# Fitting a minibinder to a GUN4 domain

The surface in play belongs to a GUN4 domain-containing protein from cyanobacteria. It combines a hydrophobic patch of leucine, isoleucine and tryptophan side chains with loops and helices whose backbone is available for hydrogen bonding. A 79-residue minibinder covers it using its first two helices and the loop between them.

Target sequence: MISPSESPEDFTTVDCTQLEKYLKGGLWRMADMETRKLIITACGGNPADPQTTPSLNQLPCPDLQKIDQLWVKYSRGRFGFSVQQAIWKPLEQKLYSKTDVWAAFGDRTSWRINHLLKQNYWKQHKELTFDIKAPAGHLPHMGDKFGILTLEQFFKQMEWCAGNPPAE

Starting binder: SKELEKFRDALQMFSKSGLPPHRNDLRLLKQEGIKYAKNPNSKEGKEAKKILEEALKKETDPEVKRIIEDVLAQFKRNQ

Computed backbone of the complex, before any changes:
């Protein structure tokens, strides 16, 4: 639990300085790579270890909130975990199956190609668009690093973080 | 139950969507299945076992198939 008397930045466990520099400079690919590194570190993993696959629900709320705030700020609301969660939540509420939810999410964020006549093709990292013109919620791209079921848990964790601001 | 339907959905999602499962996804599937296997004779345990048996017949992804087999083996051990 974060102390209720301090801002989220005062409780972050990782240094977001490099991420902010990349985002301010519009270096979207570098920002995406730095975000993966920060999340792994904040969850207690080693970003240099290819076998490190921490559970995203271990990401402390201050770190999550700071990273998201930076993405939202420098993308003028186009990118960020909160933008992705806002896309995911109505789909999860309206659609019957996880398959349909994630297919629709992938289509909306352009993580999935839907111009290949109903093919189930999910973009490789190199096929992503690291540009402000990408659809809302396209970045940061965490599904291929942490897994889709893990990302689902993460979006639920975000609800908890948002619903439980620092006490008082 | 609603949680058991979510488990059924998760088991089949990867082959139905074409998305390869990540090792974190496989770990979560196994953990959920093992949870049900702890009480194999409960109503939920019996239903989860049926879901897993049905999923095994249809599953085409070899990693998900291996997870289902591991969980069913745990059901047998806990009988």
């Amino acid at each position: 639990m974060i102390s209720p008397s301090e801002s989220p930045e005062d409780f972050t466990t990782v240094d977001c300085t490099q991420l902010e520099k990349y985002l301010k400079g519009g270096l979207w690919r570098m920002a995406d790579m730095e975000t993966r590194k920060l999340i792994i570190t904040a969850c207690g993993g080693n970003p240099a270890d290819p076998q490190t696959t921490p559970s995203l629900n271990q990401l402390p709320c201050p770190d999550l909130q700071k990273i998201d705030q930076l993405w939202v700020k420098y993308s003028r609301g186009r990118f960020g975990f909160s933008v992705q969660q806002a896309i995911w939540k109505p789909l999860e509420q309206k659609l019957y199956s996880k398959t349909d939810v994630w297919a629709a999410f992938g289509d909306r964020t352009s993580w999935r190609i839907n111009h290949l006549l109903k093919q189930n093709y999910w973009k490789q990292h190199k096929e992503l668009t690291f540009d402000i013109k990408a659809p809302a919620g396209h970045l940061p791209h965490m599904g291929d690093k942490f897994g889709i079921l893990t990302l689902e848990q993460f979006f639920k964790q975000m609800e908890w973080c948002a619903g439980n601001p620092p006490a008082e | 139950s609603k949680e058991l339907e979510k488990f059924r959905d998760a088991l089949q999602m990867f082959s139905k969507s074409g998305l390869p499962p990540h090792r974190n996804d496989l770990r979560l599937l196994k953990q959920e299945g093992i949870k049900y296997a702890k009480n194999p004779n409960s109503k939920e345990g019996k239903e989860a076992k049926k879901i897993l048996e049905e999923a095994l017949k249809k599953e085409t992804d070899p990693e998900v198939k291996r997870i289902i087999e591991d969980v069913l083996a745990q059901f047998k051990r806990n009988q």

Nothing here is measured at the bench: structures and outcomes alike are computed predictions. Each design alters the best binder so far, called the incumbent, and is compared with it. Residues belong to the binder unless identified as the target's.

## The first helix

Q: Ala10 rests against target Lys98 and Leu149, and Phe14 touches the same leucine. What do A10Y and F14K do?

A: They are predicted to destabilize the complex greatly, and no reliable binding arrangement emerges. Tyrosine may crowd a small space, or lysine may put a charge against a hydrophobic surface. The starting binder stays.

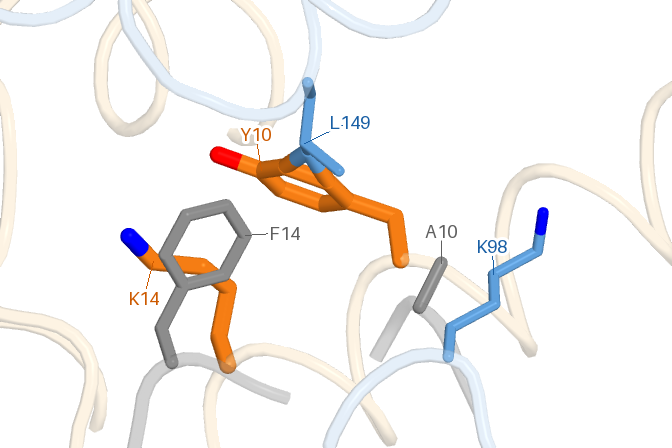
A10Y and F14K beside target Lys98 and Leu149, with old side chains in gray, new ones in orange and target residues in blue. The close-ups each come from a single predicted structure, whose polar contacts are dashed; the description keeps to bonds found in a majority of the models.

Q: Near Ala10, Met13 reaches target Lys98, Thr99, Trp102, Ile148 and Leu149. How do A10S and M13L fare?

A: This pair is predicted to stabilize the complex, and the design becomes the incumbent. Ser10 hydrogen-bonds to target Lys98, while Leu13 keeps all of methionine's partners except target Ile148. The small hydroxyl group or leucine's lower flexibility could be responsible.

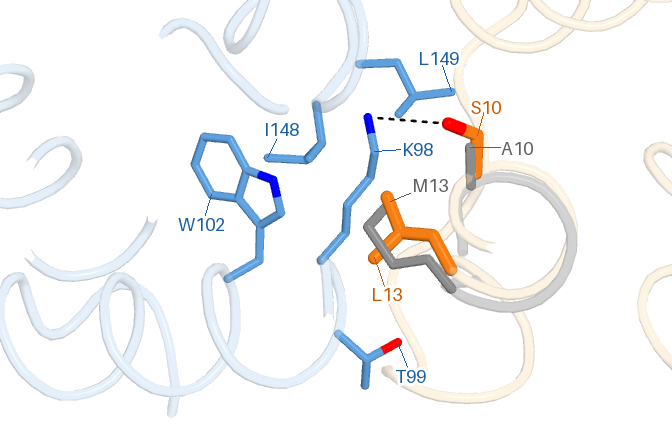
M13L and A10S with target Lys98, Trp102 and Leu149.

Q: Leu13 lies against target Trp102 and Leu149, and His22 hydrogen-bonds to the backbone of target Lys145. What about L13F with H22N?

A: Predicted stability is about the same, so the incumbent stays. Phe13 adds contact with target Ile148, and Asn22 bonds to the backbone of target Asp144 and Lys145, though some packing is lost elsewhere. Both positions seem to accept substitutes that do a similar job.

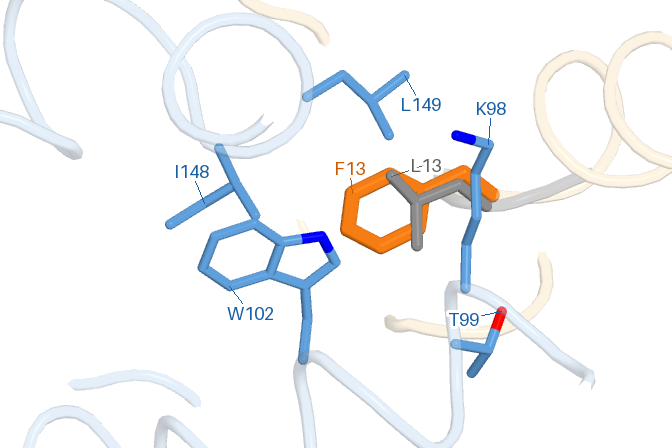
L13F among target Trp102, Ile148 and Leu149.

## Polar contacts on both helices

Q: Asp9 sits against target Ser97 and bonds to the backbone of target Lys98, while Arg23 bonds to that of target Gln51. What follows from D9Y and R23L?

A: A large destabilization is predicted, and the binder cannot be placed with confidence. Leucine's side chain cannot hydrogen-bond and tyrosine is much bulkier than aspartate, so both backbone links may be lost.

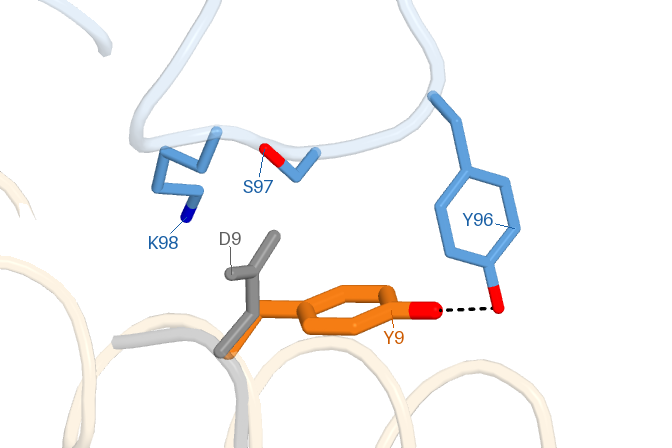
D9Y next to target Tyr96, Ser97 and Lys98.

Q: Along the helix from Asp9 and its backbone bond, Lys16 touches target Thr99. What happens with D9E and K16I?

A: The changes are predicted to destabilize the complex. Ile16 still touches target Thr99, and Glu9 still meets target Ser97 and Lys98, but the backbone hydrogen bond is gone. Glutamate keeps the charge, so its extra length may be the problem.

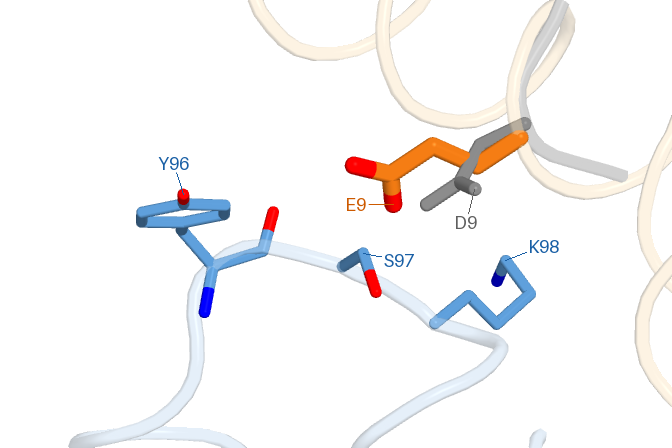
D9E alongside target Ser97 and Lys98.

Q: Asn24 touches target Thr53 and bonds to the backbone of target Phe146, whereas Glu54, on the third helix, has no steady partner. How do N24E and E54D compare?

A: The complex is predicted to lose stability. Glu24 trades those contacts for one with target Thr150, and Asp54 remains unengaged. A plausible cause is that glutamate lacks asparagine's hydrogen-bond donor.

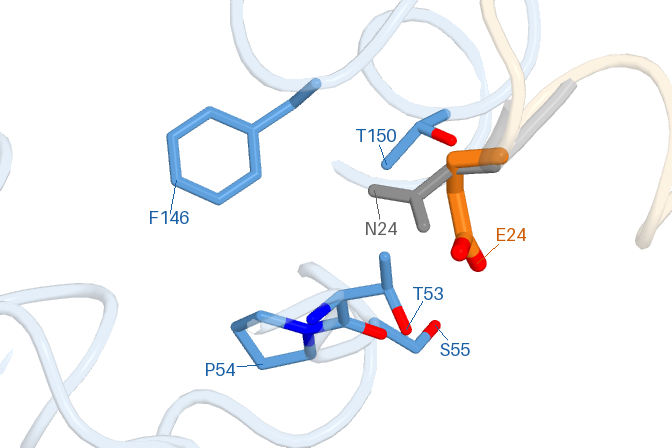
N24E with target Thr53, Phe146 and Thr150.

Q: Asp9 holds the backbone of target Lys98, and Leu29 leans on target Leu149. What do D9V and L29I bring?

A: They are predicted to destabilize the complex severely, leaving no trustworthy structure to inspect. Valine cannot make aspartate's hydrogen bond, and both new side chains branch close to the backbone, which helices tend to dislike. Either effect could contribute.

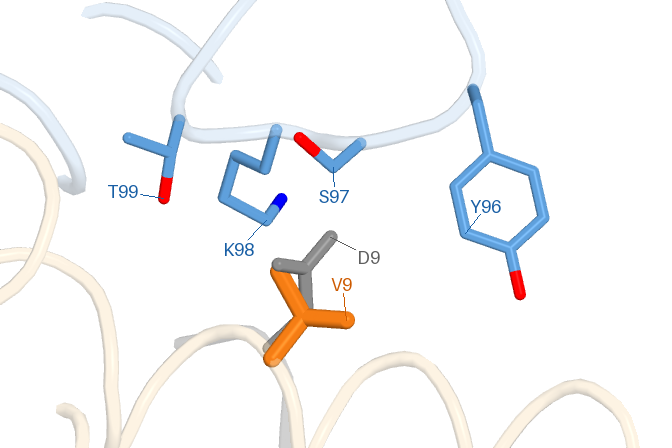
D9V near target Ser97, Lys98 and Thr99.

## The connecting loop and its flanking helices

Q: Leu19 lies against target Trp122 and Ile148, while Asp61 makes no lasting contact. What is the effect of L19I and D61N?

A: The prediction is a more stable complex, and both changes join the incumbent. Ile19 touches the same partners, Asn61 has none, and Arg23 gains contact with target Thr53 as Asp25 loses a backbone bond. These contacts do not clearly explain the gain.

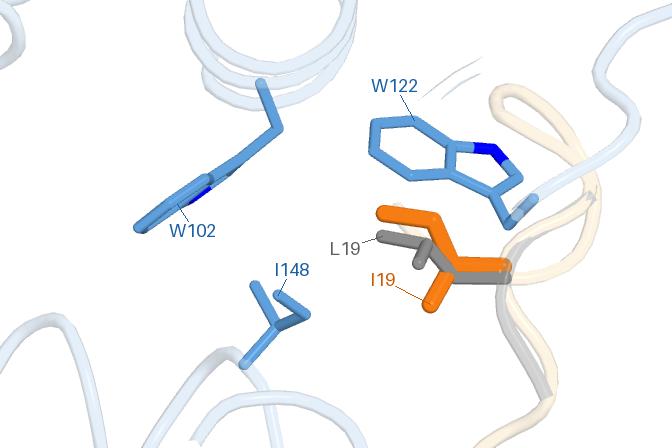
L19I beside target Trp122 and Ile148.

Q: Lys6 sits near the like charge of target Lys156, and Phe14 covers target Leu149. Where do K6N and F14Y lead?

A: Modelled stability is essentially unchanged, and neither change is kept. Asn6 bonds to target Lys98 and Tyr14 retains the leucine contact, but Ser10 loses its hydrogen bond and Leu13 parts from target Trp102. Gains and losses may cancel.

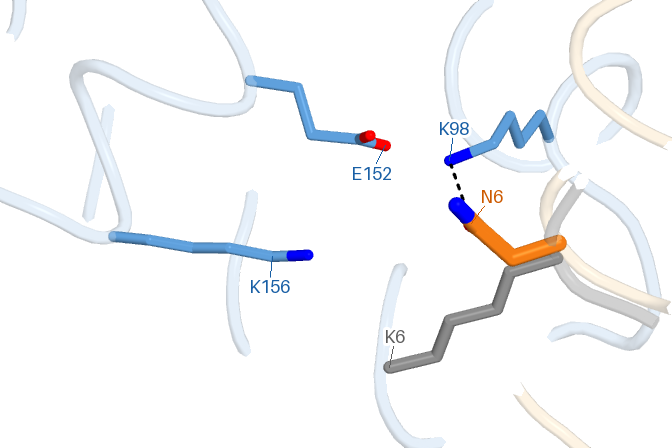
K6N with target Lys98, Glu152 and Lys156.

Q: Glu5 has no steady partner, and Ile19 meets target Trp122 and Ile148. What about E5L with I19V?

A: This design is predicted to destabilize the complex. Val19 keeps both partners and Leu5 finds none, so the contacts offer no clear reason.

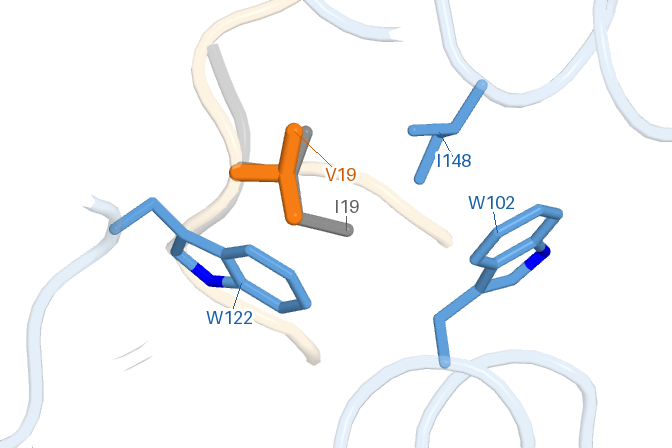
I19V near target Trp102, Trp122 and Ile148.

Q: His22 lies along target Lys145 to Gly147, bonding to the backbone, and Arg23 bonds to the backbone of target Pro50 to Thr52. What do H22P and R23N do?

A: Predicted stability falls sharply, with no dependable placement of the binder. Proline cannot donate histidine's hydrogen bond and may distort the loop, while asparagine may be too short to reach arginine's partners.

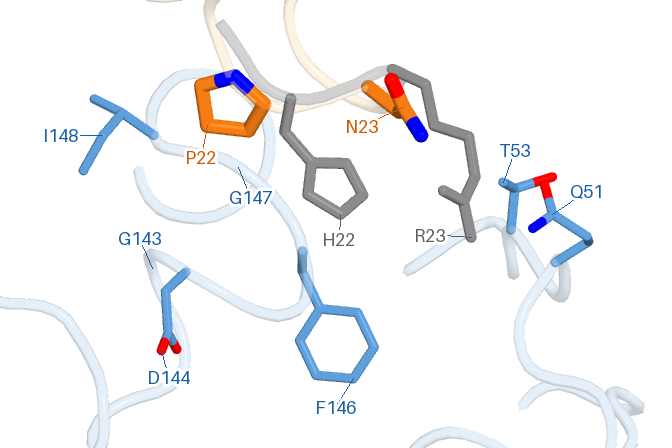
H22P and R23N laid onto the incumbent's pose, with target Gln51, Thr53, Phe146 and Gly147.

Q: Phe14 contacts target Leu149, and Ile19 contacts target Trp122 and Ile148. How do F14I and I19L turn out?

A: Together they are predicted to destabilize the complex greatly, and its geometry becomes uncertain. Earlier incumbents accommodate Leu19, so suspicion falls mainly on losing the aromatic ring at position 14.

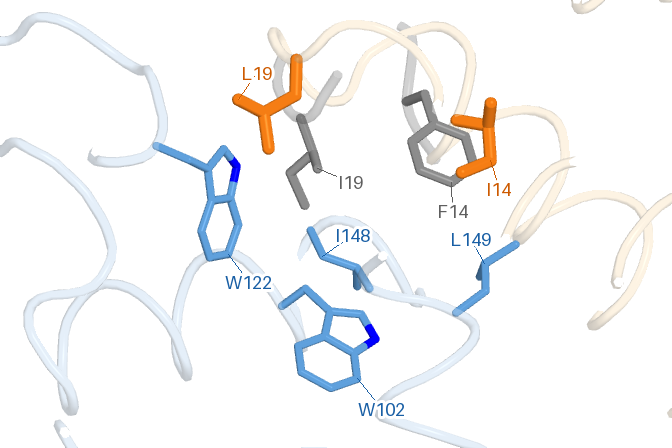
I19L and F14I with target Trp122, Ile148 and Leu149.

Q: Leu13 nestles against target Lys98, Trp102 and Leu149, while Arg27 only grazes target Pro54 and Ser55. What comes of L13A and R27L?

A: The computed complex is strongly destabilized. Ala13 merely brushes target Thr99, Leu27 has no steady partner, and Ser10, Lys16 and Ser17 all lose contacts. Alanine probably leaves a gap that unsettles the first helix.

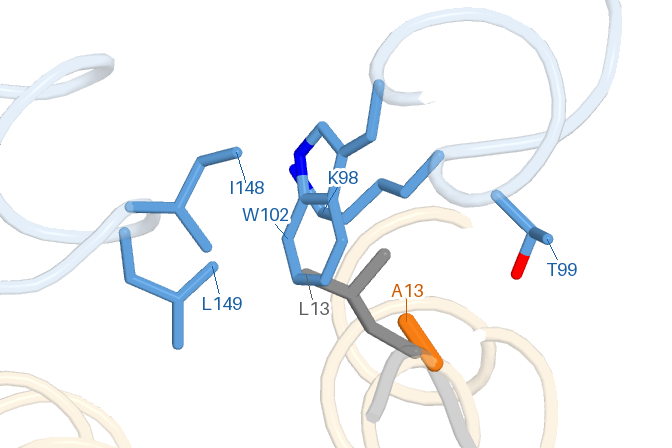
L13A among target Lys98, Thr99, Trp102 and Leu149.

Q: Gly18 skims target Asn120 and Trp122, next to Ile19 on target Trp122 and Ile148. What happens with G18Y and I19V?

A: A large loss of stability is predicted. Tyr18 makes only glancing contact with target Trp122, and Val19 loses target Ile148. The loop may need glycine's flexibility, although Val19 also appears in an earlier destabilized design.

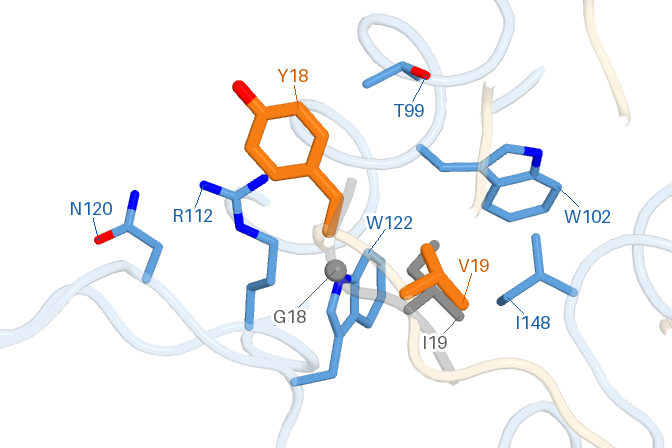
I19V and G18Y beside target Asn120, Trp122 and Ile148.

Q: With Ile19 on target Trp122 and Ile148, and Arg27 hardly reaching target Pro54 and Ser55, what do I19A and R27K do?

A: They are predicted to stabilize the complex, giving a new incumbent. Ala19 keeps both partners despite its size, and Lys27 hydrogen-bonds to the side chain and backbone of target Thr53. Leu13 gains target Ile148, while hydrogen bonds rearrange elsewhere and Ser10 loses its own. The lysine's grip or a subtle reseating could explain the gain.

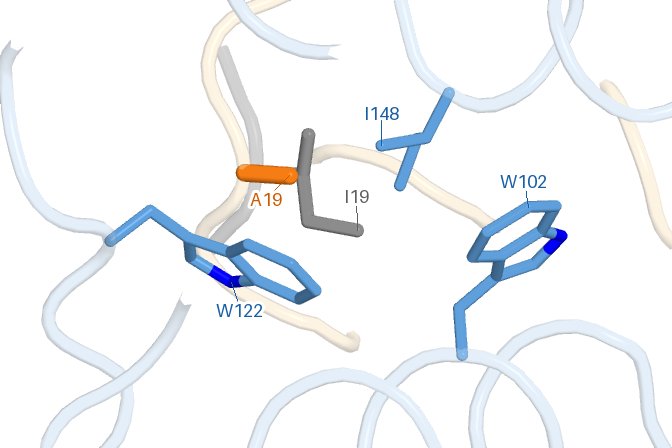
I19A with target Trp102, Trp122 and Ile148.

Q: Ala19 now touches target Trp122 and Ile148, and Lys27 bonds to target Thr53. How do A19K and K27R fare?

A: The pair is predicted to destabilize the complex and is not kept. Lys19 retains both partners and adds a salt bridge to target Asp144, but Arg27 touches target Thr53 without hydrogen bonding. The lost bonds, or a charge beside hydrophobic residues, may outweigh the bridge.

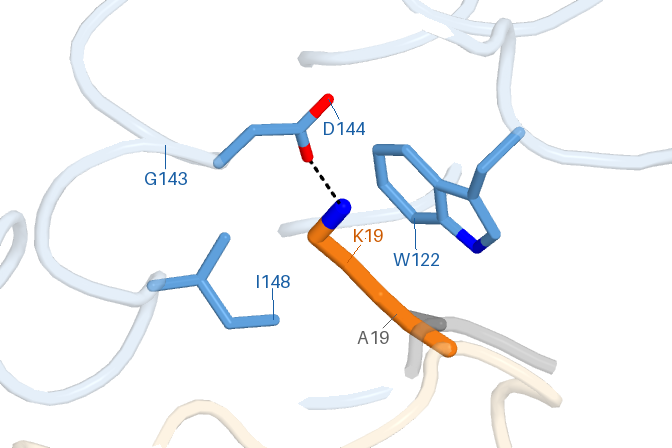
A19K near target Trp122, Asp144 and Ile148.

## The whole interface

The best design carries A10S, M13L, L19A, R27K and D61N. It is predicted to form a far more stable complex than the starting binder, with a confidently modelled interface.

Final binder: SKELEKFRDSLQLFSKSGAPPHRNDLKLLKQEGIKYAKNPNSKEGKEAKKILEEALKKETNPEVKRIIEDVLAQFKRNQ

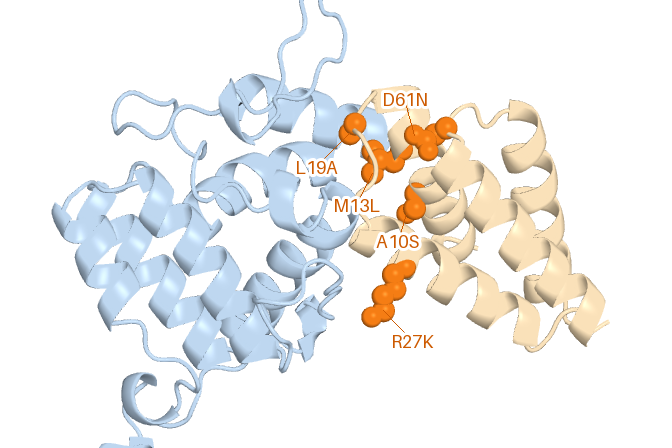
The final complex, with the target in pale blue, the binder in pale orange and side chains that differ from the start as orange spheres.

Because the changes come in pairs, preferences at single positions are inferences. On the target's hydrophobic patch, the predictions favor a substantial nonpolar side chain at binder position 13, leucine or phenylalanine, and an aromatic ring at 14. Beside them they favor a small residue such as serine at 10, with Leu29 retained against target Leu149. In the loop, the best design keeps Gly18 and places alanine at 19, although that position shows no simple trend with size.

Around the patch, the predictions favor polar side chains that reach the target's backbone: aspartate at 9, histidine or asparagine at 22, asparagine at 24 and lysine at 27. Arg23 engages target Gln51 and Thr53. Asp25, never varied, bonds to target Leu149 and Thr150.

The designs predicted to fare poorly suggest what to avoid: replacing Asp9, adding bulk at 10 or 18, shrinking 13 to alanine, removing the ring at 14, or stripping hydrogen-bond donors from positions 22 to 24.